The starting design is a 125-residue nanobody set against a largely helical face of its target, a MAE-28990/MAE-18760-like HEPN domain-containing protein from Pseudomonadota.

Target sequence: MRFTSELMLATRELARVRADIAHADTAVISPSSPVQERGAAVRASAYVWLAALLERIIRDSLQATLREITQLAVPVRDLRFSLFSLLCDAEFASIADRSRSSSWEQKIAMFLRTAEAKPALLAENILPLDGRTIRGEHLDTIWLVLGLNAPSVPSPLHRIALKDLADGRNEIAHGHIDPVTFGRSKATNDMLGIAKRVDEVILHLLGSLDAYVDEKQYTR

Starting nanobody: DVQLVESGGGLVQPGGSLRLSCAASGFTFSTYSLGWFRQAPGKEREFIGAIRWEGGTTYYADSEQGRFTISRDNSKNTLYLQMNSLRPEDTAVYYCAKAPSAGFVDVFDGGYNYWGQGTLVTVSS

The predicted pose of the binder on its target:
């Protein structure tokens, strides 16, 4: 079964984050209490944990997907054109550095490669995760490379939740706001809502990738 | 041909219970995930929950936790939705859907490749 380890990881980590949020729940809005400050810190740290979980699941599931397609020994000429970006990643990166005549030779070679009968070897690092927190735009790019026509997230509300998650994680991680101050601004239900949206984004991603392979959407 | 036929809808009082069935044919029922959705008049189709092939693990929309139970009987090729403590806002056409693969579960309805025609549930006094 595809993505068993990713589903187990997501289930475990989301259950733990939800439990931490619920346990730290406070009905008192006194910003100076040590109990309130610890609760606020827990809510802030949930942003970091959820962002890290999402990034790990995206990376691991994409790597597993590309590995499986490569093992199917699909001829390059049968691949969906958008996946050519993965076959020629190094060649694309080097084109700007070439002389004008050498650049044309590389371009021709890359186009000729699309007709090859030999099995495709897809790079497992479809998009380098550059240390930046995942947003809907990263999923849009992943969908574009895979050639998926379906939405990259289940709804506009999920896109908004990913932006909130990324913004908050970045504010905390770069020291722009201390975690207690950040967490005081967050209600328990808001945090549980973000966790729910992350859960649903993960399910959508894994389901889309599972169908992508089973329905051979990687071919043209 | 893949077919999914829902049944068991009808009129029920608030607080009541209802069990929906989805009879499946045209595919190896036991090796696919299946989902329940509903659509109230004038609203978008809404995910209720799904049951995976793998061990029969279930997923539910948060708003339905504890009131609804999804089950399957592989010997009868039938998916069930047990609904308890029904409310007027549960009034909708209820659909079952077949996943494109065994591991597929999604809240997005566009990911499912075959759908039943639906069964109407009306909750009113």
């Amino acid at each position: 079964m595809r993505f068993t380890s990713e589903l187990m990881l997501a289930t475990r980590e989301l259950a733990r984050v939800r439990a931490d949020i619920a346990h730290a729940d406070t009905a008192v809005i006194s910003p100076s209490s040590p109990v309130q400050e610890r609760g606020a810190a827990v809510r802030a740290s949930a942003y970091v944990w959820l962002a890290a979980l999402l990034e790990r699941i995206i990376r691991d599931s994409l790597q597993a997907t590309l590995r499986e397609i490569t093992q199917l020994a699909v001829p390059v000429r049968d691949l969906r054109f958008s996946l050519f970006s993965l076959l020629c990643d190094a060649e694309f990166a080097s084109i700007a550095d070439r002389s004008r005549s050498s650049s044309w030779e590389q371009k021709i070679a890359m186009f000729l490669r699309t007709a090859e009968a030999k099995p495709a070897l897809l790079a497992e690092n479809i998009l380098p995760l550059d240390g930046r927190t995942i947003r809907g735009e990263h999923l849009d790019t992943i969908w574009l490379v895979l050639g998926l026509n379906a939405p990259s997230v289940p709804s506009p509300l999920h896109r908004i939740a990913l932006k909130d998650l990324a913004d908050g994680r970045n504010e905390i991680a770069h020291g722009h706001i201390d975690p207690v101050t950040f967490g005081r601004s967050k209600a328990t239900n808001d945090m549980l809502g973000i966790a729910k949206r992350v859960d649903e984004v993960i399910l959508h991603l894994l389901g889309s990738l599972d169908a992508y392979v089973d329905e051979k959407q990687y071919t043209r | 041909d893949v077919q999914l036929v829902e049944s068991g809808g009808g009129l029920v009082q608030p607080g009541g219970s209802l069990r929906l069935s989805c009879a499946a044919s045209g595919f190896t029922f036991s090796t696919y995930s299946l989902g329940w959705f509903r659509q109230a008049p004038g609203k978008e189709r809404e995910f209720i929950g799904a049951i995976r092939w793998e061990g029969g693990t279930t997923y539910y929309a948060d708003s339905e936790q504890g009131r609804f139970t999804i089950s399957r009987d592989n010997s009868k090729n039938t998916l069930y939705l047990q609904m308890n403590s029904l409310r007027p806002e549960d009034t909708a056409v209820y659909y079952c859907a077949k996943a494109p693969s065994a591991g597929f579960v999604d809240v997005f309805d566009g990911g499912y490749n075959y759908w039943g025609q639906g069964t109407l549930v009306t909750v009113s006094s």

Every structure and every effect on binding described here is computed, and none is measured. Numbering runs sequentially along each chain, with no antibody scheme.

In the binder's CDR3 loop, S101 hydrogen-bonds to target D210, A102 rests against target M1, F104 covers target G207, and D106 hydrogen-bonds to target H204. Binder V107 and F108 lie where the target's loop prolines P151 and P154 meet its helical E200 and H204. From CDR2, W53 reaches target M1 and Y59 reaches target L203, while framework residue D62 meets target K196. This design is the current lead until a variant outranks it.

Step 1 is V107D, replacing a valine that sits against target P154 and E200. For this binder, the substitution is predicted to hinder binding severely. The variant cannot be placed reliably, so there are no new contacts to read. Aspartate probably costs twice here, removing a nonpolar surface from the proline and bringing a negative charge toward the glutamate.

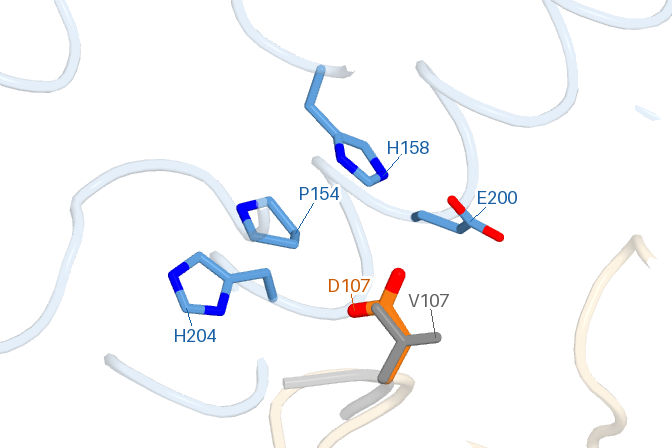
V107D laid onto the earlier design's pose, with the old side chain gray, the new one orange, and target P154, H158, E200 and H204 blue. Only one of the repeated predictions is pictured each time, with dashes for its possible hydrogen bonds; only those that persist from model to model count as bonds in the text.

Step 2, E54T, changes a CDR2 glutamate that only grazes target M1. In terms of predicted binding, it falls far behind the current lead, and its position on the target becomes uncertain. So faint an original contact does not explain so large a loss.

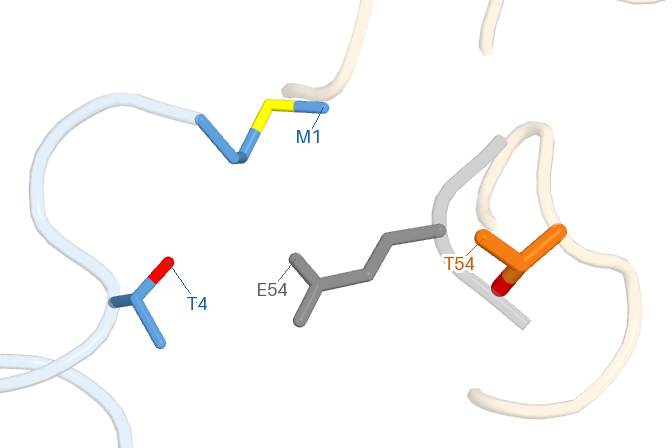
E54T laid onto the earlier design's pose, with target M1 and T4.

Step 3 is S101N, at the serine that hydrogen-bonds to target D210 and lies against D214. Modelled against the target, the variant shows a loss in affinity. No dependable arrangement emerges, but hydrogen bonds are sensitive to distance and angle, and the longer amide may not fit where the short hydroxyl does.

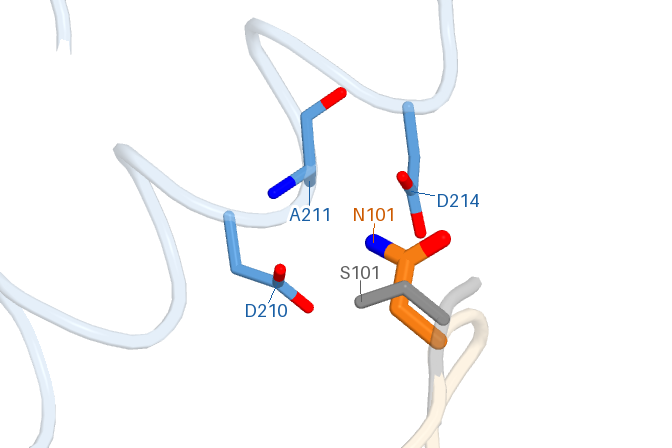
S101N, shown with target D210, A211 and D214.

Step 4, Y59M, replaces the CDR2 tyrosine resting on target L203. When introduced into this binder, it is expected to impair binding greatly. The complex is too uncertain to inspect. Methionine is hydrophobic too, but its flexible chain may be a poor stand-in for a broad, rigid ring.

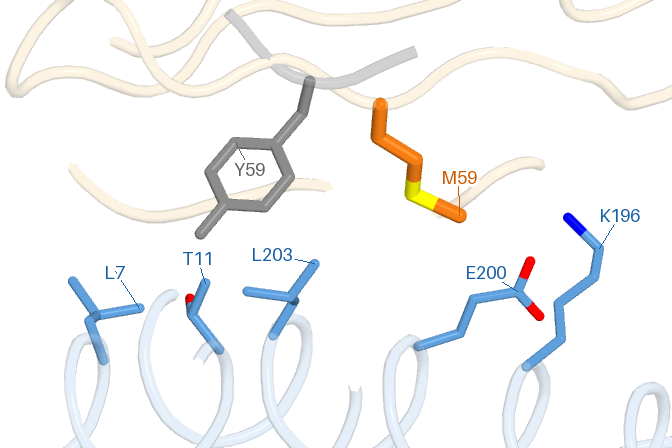
Y59M, shown with target L7, T11, K196, E200 and L203.

Step 5, F108Y, adds a hydroxyl to the CDR3 ring that contacts target P151 and H204. Modelled in complex with the target, the variant is seemingly a stronger binder, and it becomes the current lead. Y108 keeps both contacts and also reaches target P154. Tyrosine may suit this spot because it preserves aromatic packing against proline and histidine while offering a more polar tip.

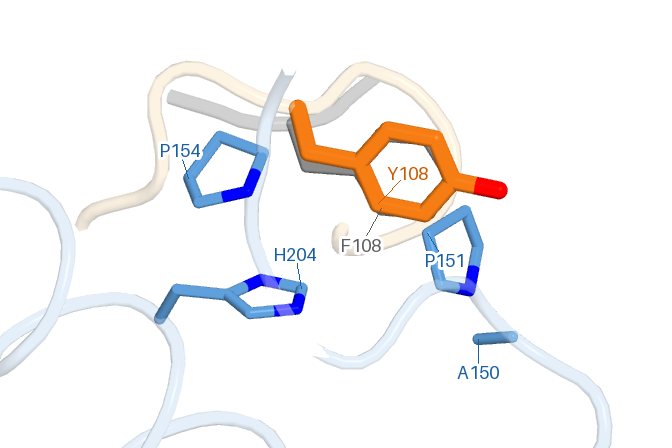
F108Y, shown with target A150, P151, P154 and H204.

Step 6, V107F, returns to the valine beside target P154 and E200. For this binder, the substitution helps predicted binding, and it joins Y108 in the current lead. F107 retains both partners and extends to target L203, which suggests that the ring fills space the valine leaves open. Elsewhere, binder F104 picks up target M1, and binder D62 loses its packing against target K196.

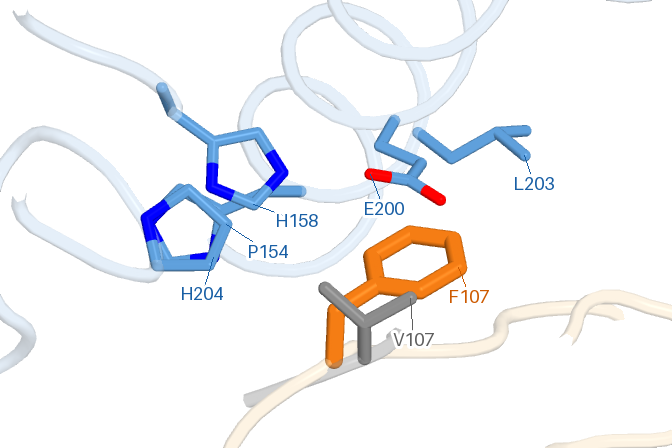
V107F, shown with target P154, H158, E200, L203 and H204.

Step 7 is P100R, at a CDR3 proline with no consistent partner on the target. In terms of computed binding, it improves on the current lead and is carried forward with F107 and Y108. R100 forms a salt bridge with target E215, while binder F104 loses a contact with target L7. The likely benefit is a long, positive side chain reaching an acidic stretch of helix, though removing proline could also relax the loop.

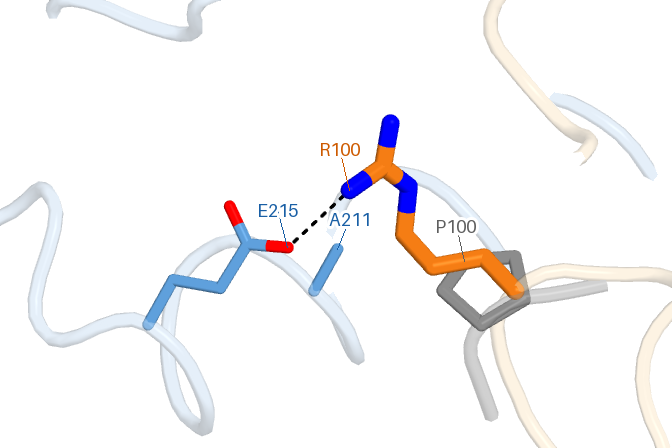
P100R, shown with target A211 and E215.

Step 8, F107S, replaces the ring spanning target P154, E200 and L203. The prediction for this variant is a large loss in affinity. S107 merely brushes target P154 and H158. Binder Y59, F104 and V105 lose contact with target D199, M1 and L203 respectively, while binder W53, R100 and S101 gain target M1, A211 and G207. With phenylalanine ahead of valine, and serine and aspartate both faring badly, this position appears to need nonpolar bulk.

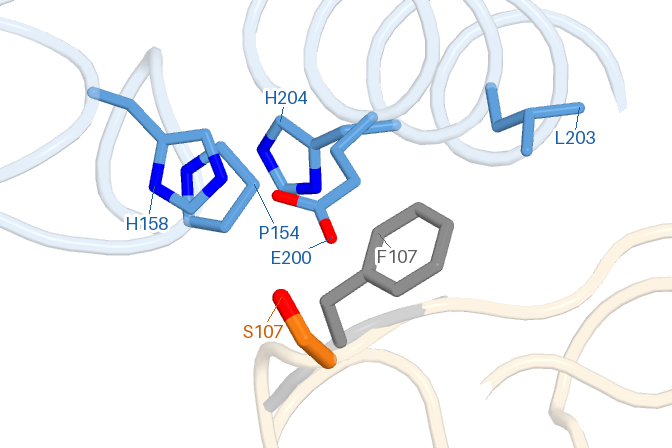
F107S, shown with target P154, H158, E200, L203 and H204.

Step 9 is A102V, at a CDR3 alanine that in the current lead only skims target M1. Introduced here, valine is predicted to impair binding sharply. It touches M1 just as lightly, and binder Y59 loses target D199. These small changes do not account for the result, although a branched side chain might strain the loop.

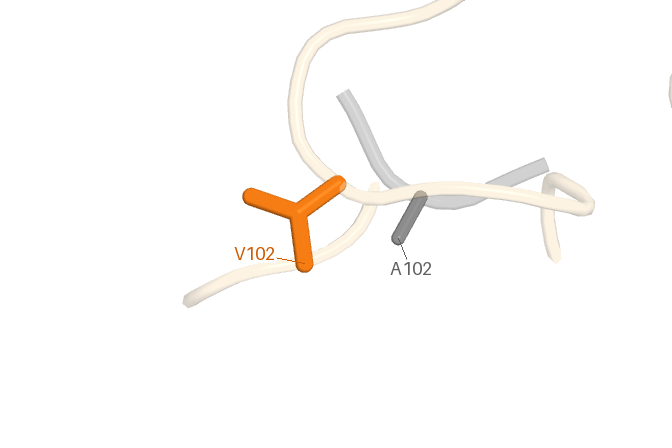
A102V, with no target residue close enough to be drawn.

Step 10, G103F, puts a ring on a CDR3 glycine that makes glancing contact with target M1 and L7. In the modelled complex, the variant seems about equal as a binder, so the current lead keeps its glycine. F103 settles against target M1, while binder Y59 loses target D199. There is apparently room for the ring, but an added contact need not bring a net gain.

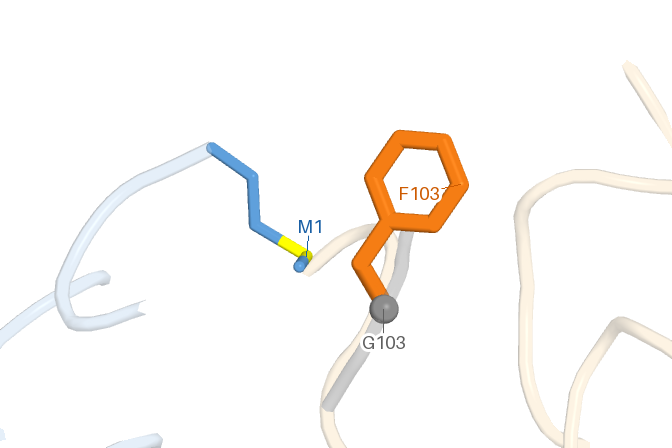
G103F, shown with target M1.

Step 11, Y59V, changes a tyrosine that now lies across target D199, E200 and L203. For this binder, it is computed to hinder binding greatly. V59 holds no lasting contact. The backbone hydrogen bond from binder Y60 to target K196 disappears, as does the packing of binder V105 on target L203 and binder F107 on target P154. Binder S101 and F104 gain target G207 and L7, and the backbone of binder A102 bonds to target D210, without making up the difference. Together with Y59M, this suggests that tyrosine's reach and flat face matter more than hydrophobicity alone.

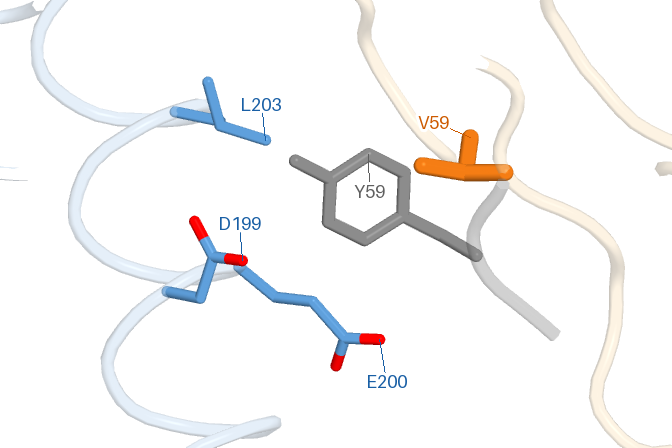
Y59V, shown with target D199, E200 and L203.

Step 12, Y108F, removes the hydroxyl from the ring lying against target P151 and H204. In terms of predicted binding, it is a step backward from the current lead, in agreement with step 5. F108 keeps both partners and adds target V153 and P154, while binder R100 and F107 gain target A211 and H204. Farther off, binder Y59 loses target D199, binder Y60 loses its bond to target K196, and binder D62 trades its salt bridge with K196 for a hydrogen bond to target S155. Since either ring can reach P154, that contact is unlikely to explain tyrosine's advantage. The hydroxyl may instead influence how the whole nanobody sits.

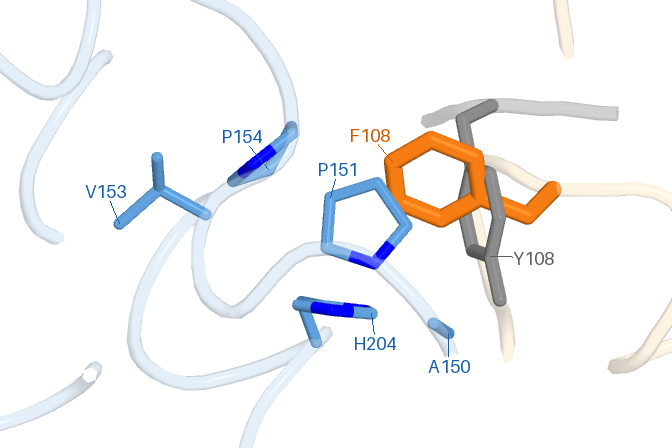
Y108F, shown with target A150, P151, V153, P154 and H204.

Step 13 is R100Y, replacing the arginine paired with target E215. Assessed against the target, the variant suffers a large loss in predicted affinity and has no trustworthy placement. Both tyrosine and proline trail arginine, which points to the positive charge as the useful feature, more than the mere absence of proline.

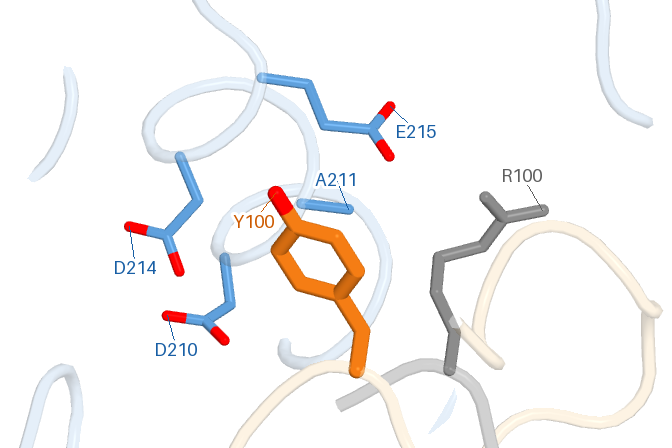
R100Y, shown with target D210, A211, D214 and E215.

Step 14, F104Y, alters the CDR3 ring nestled among target M1, F3, L206, G207 and D210. When introduced into this binder, it has essentially no effect on predicted binding, and the current lead keeps phenylalanine. Y104 holds the same contacts and adds a hydrogen bond to the backbone of target F3. That bond may only repay the cost of taking the hydroxyl out of water.

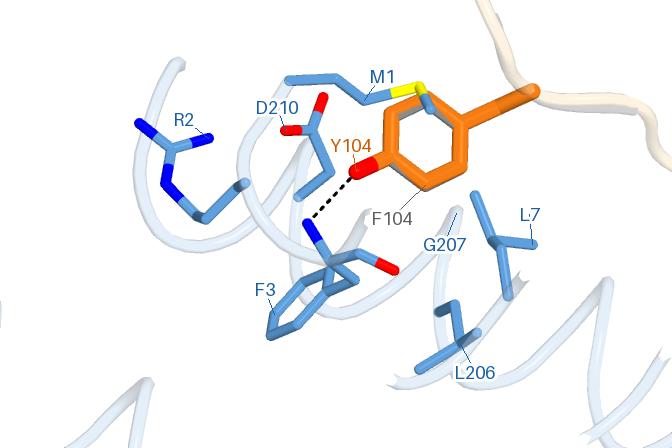
F104Y, shown with target M1, R2, F3, L7, L206, G207 and D210.

The highest-ranked design in the series carries P100R, V107F and F108Y. It ranks far above the start, and its interface is predicted with confidence.

Its sequence: DVQLVESGGGLVQPGGSLRLSCAASGFTFSTYSLGWFRQAPGKEREFIGAIRWEGGTTYYADSEQGRFTISRDNSKNTLYLQMNSLRPEDTAVYYCAKARSAGFVDFYDGGYNYWGQGTLVTVSS

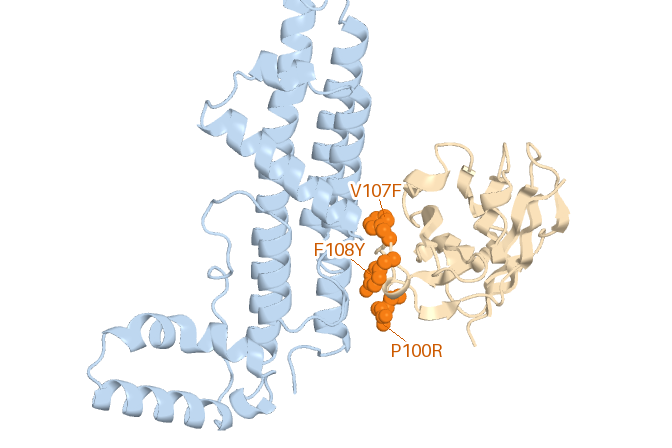
The whole final complex, with the target pale blue, the binder pale orange, and the side chains that differ from the start as orange spheres.

Against this target, the predictions favor an aromatic CDR3 flanked by charge pairs. On the binder, that means a large nonpolar ring at 107 against target P154, E200 and L203, tyrosine at 108 beside target P151 and H204, and either phenylalanine or tyrosine at 104 over target G207. CDR2 adds a tyrosine at 59 across target D199, E200 and L203. At the acidic end of the site, the predictions prefer arginine at 100 for target E215 and serine at 101 for target D210. The modelled interface also pairs binder D62 with target K196 and R197, binder V105 with target L203, and binder D106 with target H204, though no substitution tests these.

The changes they disfavor in the binder are small polar or acidic residues at 107, aliphatic replacements at 59, loss of the charge at 100 and asparagine at 101. They also disfavor threonine at 54 and valine at 102, even though those positions hardly meet the target.